Substitutions in a nanobody designed against CheW

The target is chemotaxis protein CheW from Methanomicrobiales: MAASVDVVEFQLGEEHYALDIQIAREIVEMMPITPLPRAPRYLAGIINLRGEITNIIDLRNLLGLPESDGMEGQKIVVLMPDAAGGSNIGIIVDDVHSVIQVREEDIERINEGITSSISSYVKGIIKIGCEGDEKAKTLIIWLDVQKVINDLGNYQNAP

The starting nanobody (both chains are numbered sequentially, without an antibody numbering scheme): QVQLQESGGGLVQPGGSLRLSCAASGFTDSIRMMRWYRQAPGEEREFVAFIFIRGGSTNYADSVKGRFTISRDNGKNTLYLQMNSLKPEDTAVYFCVALDESSRDSWGQGTQVTVSS

Folding the sequences together gives this model.
Amino acid sequence: MAASVDVVEFQLGEEHYALDIQIAREIVEMMPITPLPRAPRYLAGIINLRGEITNIIDLRNLLGLPESDGMEGQKIVVLMPDAAGGSNIGIIVDDVHSVIQVREEDIERINEGITSSISSYVKGIIKIGCEGDEKAKTLIIWLDVQKVINDLGNYQNAP
Amino acid sequence: QVQLQESGGGLVQPGGSLRLSCAASGFTDSIRMMRWYRQAPGEEREFVAFIFIRGGSTNYADSVKGRFTISRDNGKNTLYLQMNSLKPEDTAVYFCVALDESSRDSWGQGTQVTVSS
């Protein structure tokens, strides 16, 4: 019997993404972010979340997606420290939707090729929707957020 | 270990309201997130709503947004689901789930909600 995993569905632009529920510590409404001088472009800045300084990653910028125009309803997904290399890290998303139970039969693996940079961070494509009509199913990009964050910690060209 | 007990289910007419409760006991200080799921006969379990214990952030499935409200009583370790404007498609067994600091889920036994005229 294949195990299932719960993922949190979130939105970046017009596309749907997901991350493992296990790595989400909390979700907060967008709040003013204090920018840091000379920070990498993907680092939006820091917030003080109930006394904890939290680094805020602009996930759209990090993934090379079009920038948003300060959209209403944005959220910050604060990660479990274990998923963030022991750091307090939050990621900006445009909206948070639901929790989806994912089974192996719902997942399509991405072959290497045209999207090699983002495909290395993709656990798979989740297909949900009409049973028996693959063309009517909604596609959700299941991101390996932990790998994304770990690669930031190993990023040697940050100057 | 966290233990959960749901209550408040029952039969209700379309358009009616119902309030579910989930009493948590045991190592409740380890809970970081609580959720409601539901399961109709022959269907997969469906997410309904979540609440994070720190900060109180909530979100809802689109199918219930605007009609259901998740909340908790900080002093009683009780999770609530206020269900308004109920529809026949809300008929299901509703489960309370707690996610602890070790990323383990604890499930309640479920409470039946039936929306029928």

All structures and binding effects here were computed rather than measured, and they may be mistaken.

1. R35D, in CDR1, was predicted to be severely damaging. The arginine had formed a salt bridge with target D6 and rested against target I21, whereas the candidate could not be placed reliably on the target. Aspartate probably turned an attraction to D6 into a repulsion. The starting design remained the baseline.

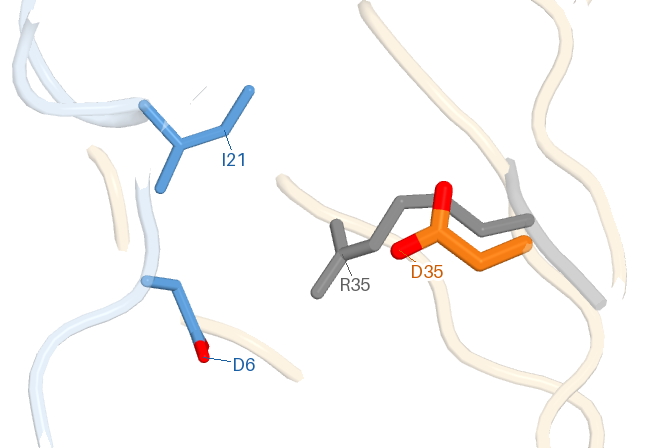
Binder substitution R35D near target D6 and I21, with the old side chain in gray, the new one in orange and target residues in blue. Here and below, any dashes link polar atoms that lie close in one sampled model; some don't hold up in repeat predictions, and the text doesn't count them.

2. N59W, in CDR2, was strongly disfavored by the calculation and was discarded. The asparagine had hydrogen-bonded to the backbone of target V96. No dependable binding geometry emerged with tryptophan, whose large ring may not fit where a small amide had reached the target's strand.

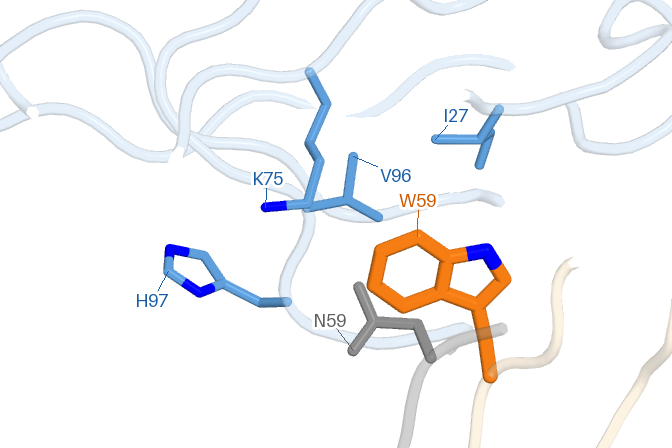
N59W beside target I27, K75, V96 and H97.

3. With M33I+G55D, predicted binding was greatly reduced, and the pair was dropped. M33 in CDR1 had lain against target I21, while G55 in CDR2 had only grazed target E26 and R50. The candidate's placement was uncertain. Either a shorter, branched side chain at I21 or a new negative charge near E26 could have been responsible.

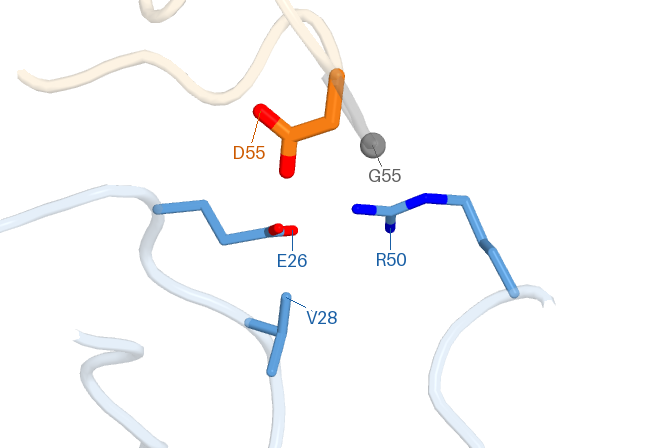
G55D near target E26, V28 and R50.

4. The CDR2 candidate F50H+G55L was expected to be a much weaker binder and was rejected. F50 had covered target I27 and V99, and no reliable complex was obtained after the change. Histidine is smaller and more polar than phenylalanine, so it may have suited this hydrophobic patch poorly, although its effect could not be separated from that of the leucine.

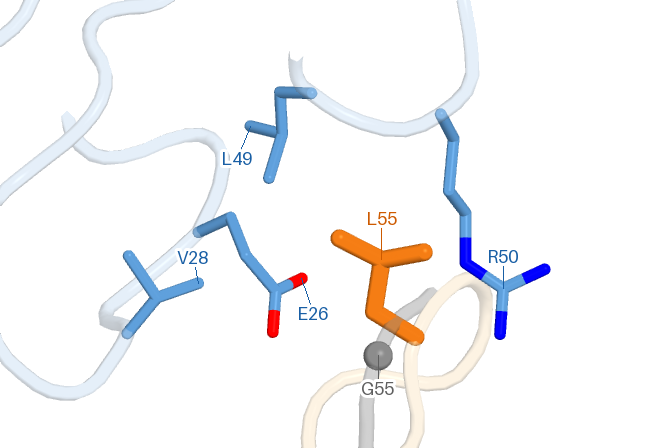
G55L near target E26, V28, L49 and R50.

5. S57Y, in CDR2, was predicted to be advantageous and became the baseline. Serine had touched target I27 and hydrogen-bonded to its backbone. Tyrosine gave up that bond but spread across target I27, K75 and V96, suggesting that covering nonpolar surface was worth more here. In the binder's framework, Y37 also gained contact with target Q101, and F47 made a backbone hydrogen bond to it.

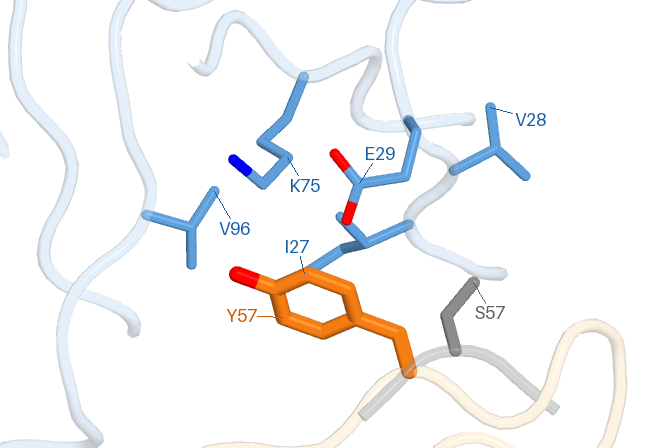
S57Y with target I27, V28, E29, K75 and V96.

6. R32T+S103R was favored by the calculation and was carried forward as the new baseline. In CDR1, R32 had hydrogen-bonded to the backbone of target Q22 and A24 and touched M80; threonine instead lay against target R25 and M80. In CDR3, S103 had reached only target Q22. Arginine extended along target Q22, I23, M80, D82 and A83, forming a salt bridge with D82 and a hydrogen bond to Q146. A long side chain with a charged tip plausibly suits this mixed surface, but neither substitution was tested alone. The gain came despite the loss of the salt bridge between binder R35 and target D6.

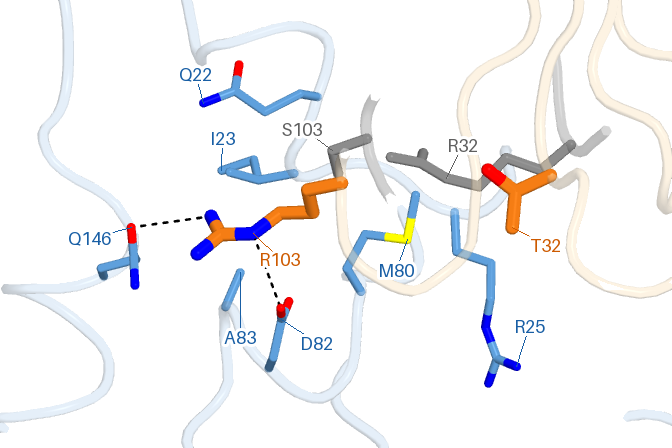
S103R and R32T among target Q22, I23, R25, M80, D82, A83 and Q146.

7. F50D+Y57K, both in CDR2, was computed to be highly unfavorable and was not kept. In the baseline, F50 sat against target I21 and V99, and Y57 against target I27, K75 and V96. The candidate had no well-defined position on the target. Charged groups probably made poor replacements for rings on largely nonpolar surface, and the lysine may also have been repelled by target K75.

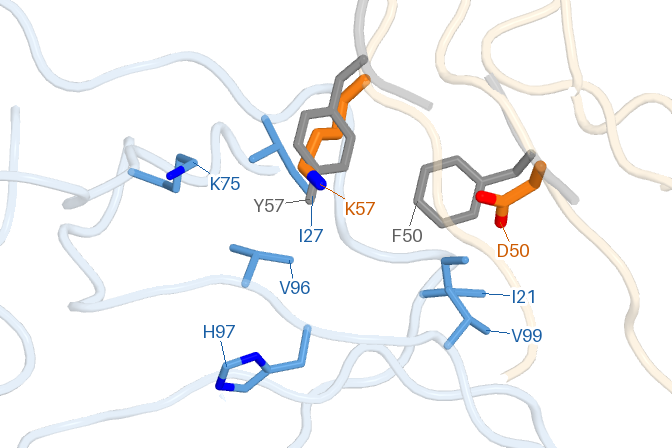
Y57K and F50D with target I21, I27, K75, V96, H97 and V99.

8. R54K+E101K left predicted binding essentially unchanged, so the baseline stood. At CDR2 position 54, lysine preserved arginine's salt bridge with target E52 and its contact with E26. It stayed near the like charge of target R25, though no longer near R50. CDR3 position 101 only brushed target M80 and D82 before and after, which may explain why reversing its charge mattered little.

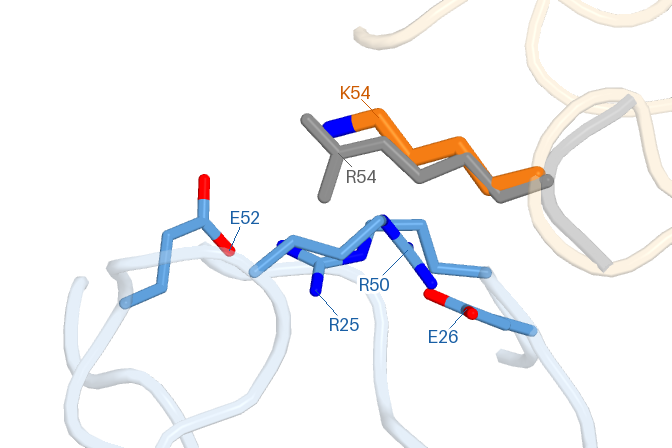
R54K among target R25, E26, R50 and E52.

9. The CDR3 pair E101S+S102I was predicted to be tolerated, without displacing the baseline. Old and new side chains alike made only glancing contact, position 101 with target M80 and D82 and position 102 with D82. Both positions appeared to lie at the rim of the interface.

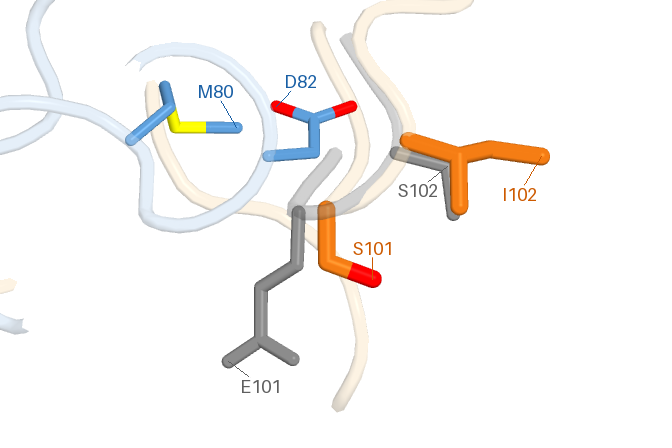
E101S and S102I near target M80 and D82.

10. R54K+L99Q was computed to be about neutral and was not adopted. This time K54 lost contact with target E26 and the salt bridge with E52. In CDR3, L99 had touched target Q22 and M80; glutamine let go of M80 but added a hydrogen bond to the Q22 backbone. Binder D62 and K65 also gained hydrogen bonds to target S98, so gains and losses may have balanced.

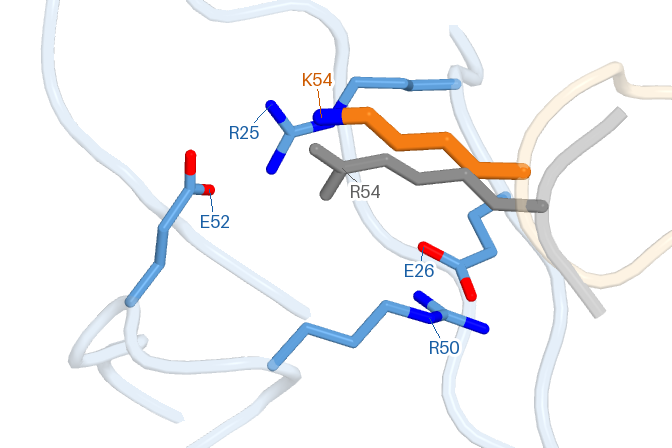
R54K with target R25, E26, R50 and E52.

11. With F52E, in CDR2, predicted binding was reduced, and the baseline was retained. The phenylalanine had lain along target A24, R25, E26 and I27. Glutamate touched only E26, a residue of the same charge. Salt bridges appeared elsewhere, from binder R35 to target D6 and from binder E101 to target R25, but apparently did not repay the lost coverage and added repulsion.

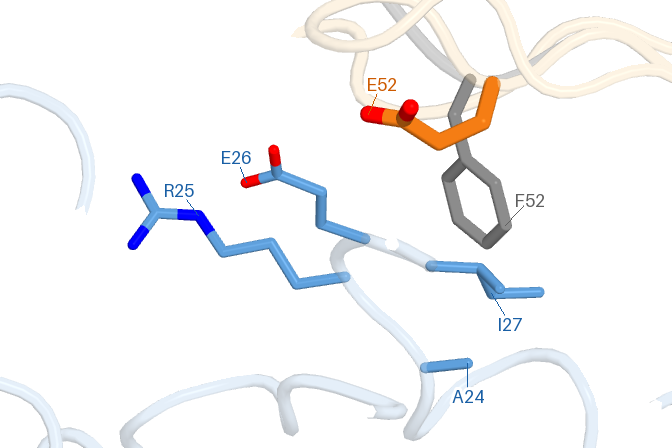
F52E against target A24, R25, E26 and I27.

12. Y57D+R103W was strongly disfavored by the calculation and was set aside. It removed both the CDR2 ring covering target I27, K75 and V96 and the CDR3 arginine bonded to target D82 and Q146, and no trustworthy arrangement was found. Aspartate offers little nonpolar surface and tryptophan cannot form a salt bridge, so either could have contributed.

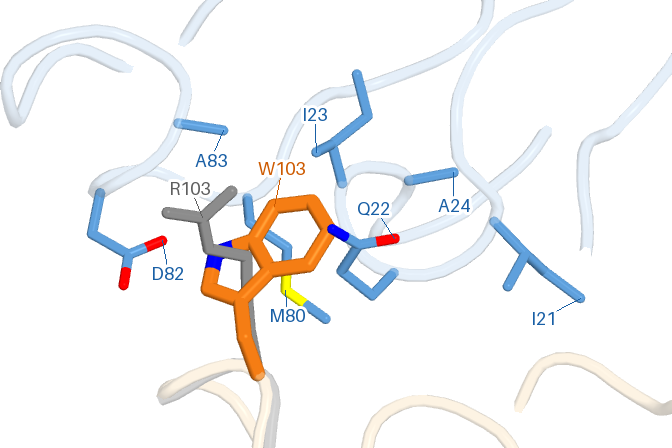
R103W, with the candidate laid onto the baseline's pose, near target I21, Q22, I23, A24, M80, D82 and A83.

13. Predicted binding was about the same with D105E, in CDR3, and the baseline stayed. Aspartate had made no persistent contact with the target, whereas the longer glutamate hydrogen-bonded to target Q22. Such a bond may gain little over bonds to water, and binder R103 meanwhile lost contact with target A83.

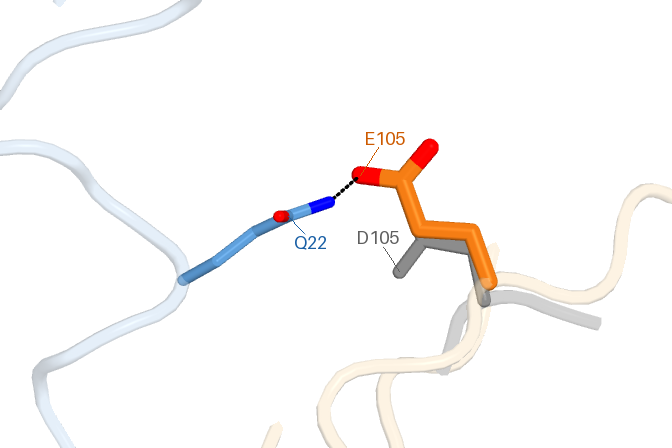
D105E beside target Q22.

14. G55M, in CDR2, was predicted to be tolerated but was not carried forward. Glycine had scarcely reached target R50, while methionine settled against V28 and R50 with no net benefit. The room for a large side chain here suggests that F50H was the more costly substitution in candidate 4, although leucine differs in shape and the baseline had since changed.

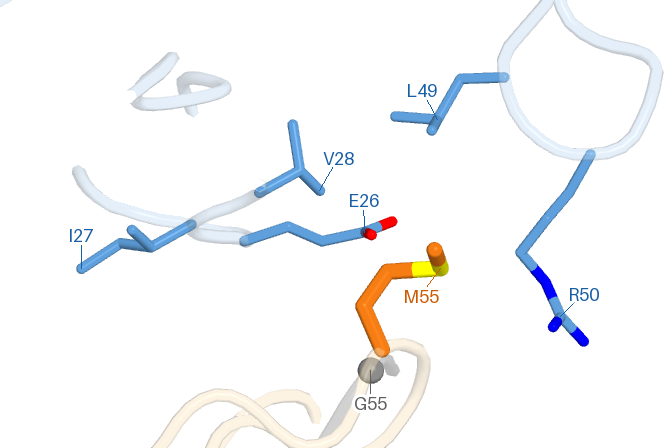
G55M near target E26, I27, V28, L49 and R50.

15. The candidate carrying Y57L, in CDR2, was expected to be a far weaker binder and was rejected. Leucine kept contact with target I27 but no longer reached K75 or V96. Binder F50 also lost target I21, and binder R54 lost its salt bridge with target E52. Hydrophobic character alone was apparently insufficient; the reach and flat face of tyrosine seemed to matter.

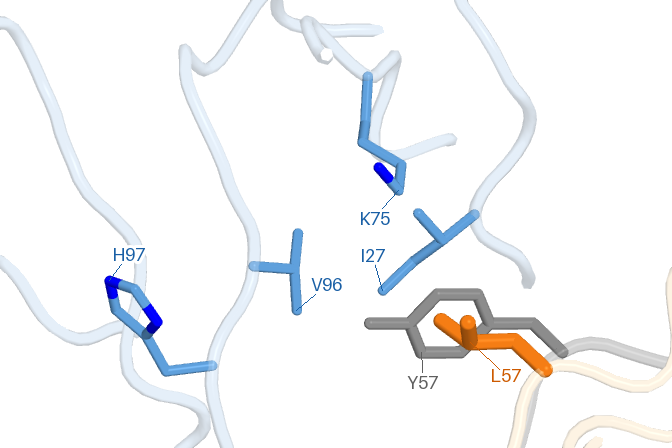
Y57L with target I27, K75, V96 and H97.

16. R35H+S102G was computed to be very unfavorable and was discarded. CDR1 position 35 only skimmed target I21 with either side chain, and CDR3 position 102 lost a marginal contact with target D82. These small changes do not explain so large an effect. The framework may have been displaced, since binder Y37 lost contact with target D6, and binder R45 and F47 lost their backbone hydrogen bonds to target Q101.

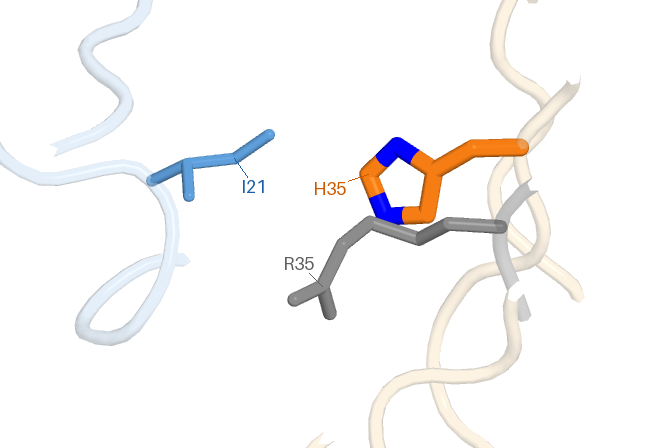
R35H near target I21.

17. F52Y, in CDR2, left predicted binding much as it was, and the baseline was kept. Tyrosine preserved the contacts with target A24, R25, E26 and I27 and added a hydrogen bond to the A24 backbone. Together with F52E, this suggested that the ring did the useful work and the hydroxyl added little.

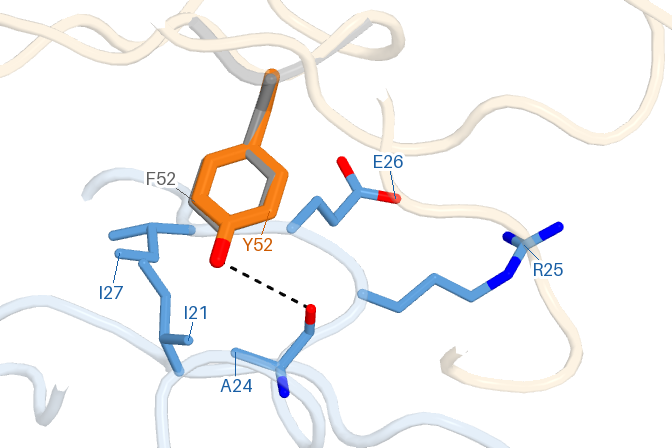
F52Y with target I21, A24, R25, E26 and I27.

18. T32P+L99Y was predicted to be severely damaging and was not kept. T32 in CDR1 had contacted target R25 and M80, and L99 in CDR3 had contacted target Q22 and M80. The candidate's binding geometry was unresolved. Proline may have distorted its loop, or tyrosine may have crowded the space beside M80.

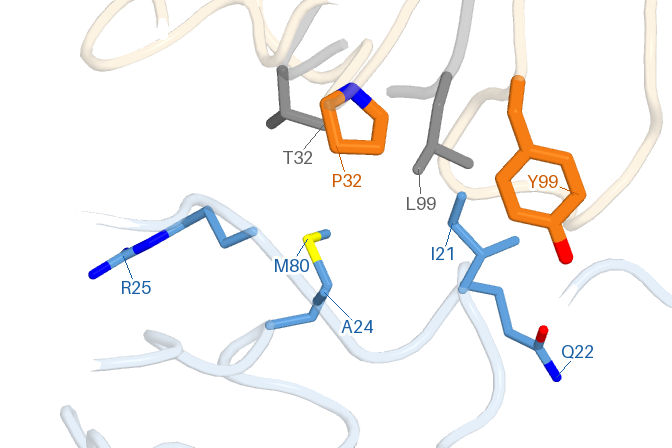
L99Y and T32P near target I21, Q22, A24, R25 and M80.

The best design overall was candidate 6, which carried R32T+S57Y+S103R. It was expected to be a much stronger binder than the starting design, and its interface was modelled with confidence.

Its sequence was: QVQLQESGGGLVQPGGSLRLSCAASGFTDSITMMRWYRQAPGEEREFVAFIFIRGGYTNYADSVKGRFTISRDNGKNTLYLQMNSLKPEDTAVYFCVALDESRRDSWGQGTQVTVSS

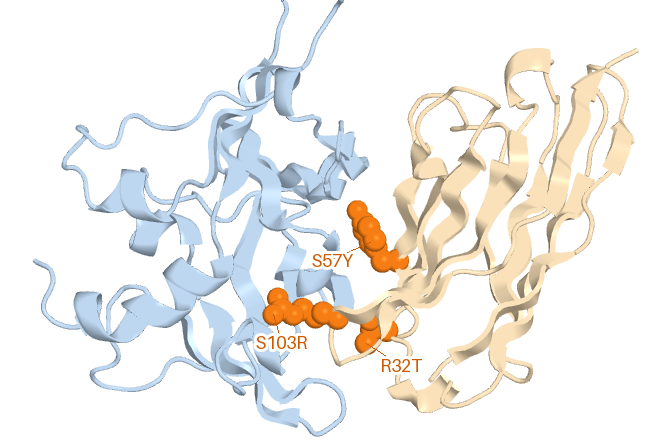
The final complex, with the target in pale blue, the binder in pale orange and the side chains that differ from the start as orange spheres.

Against CheW, the predictions favored aromatic rings in the binder's CDR2: phenylalanine at 50 over target I21 and V99, phenylalanine or tyrosine at 52 along target A24 to I27, and tyrosine at 57 across target I27, K75 and V96. They also favored arginine at 103, reaching target D82 and Q146, in combination with threonine at 32 beside target R25 and M80. In support, binder M33 met target I21, binder L99 met target Q22 and M80, and the small polar N59 bonded to the backbone of target H97 and V99. Framework residues Y37, R45 and F47 held target D6 and Q101.

The calculations allowed some variation at binder positions 54, 55, 99, 101, 102 and 105, although extra contacts there brought no clear gain. They disfavored acidic residues at 35 and 52, tryptophan at 59 and leucine at 57. On the less certain evidence of paired substitutions, they also argued against polar or charged replacements for the rings at 50 and 57, and against giving up M33, R35 or R103.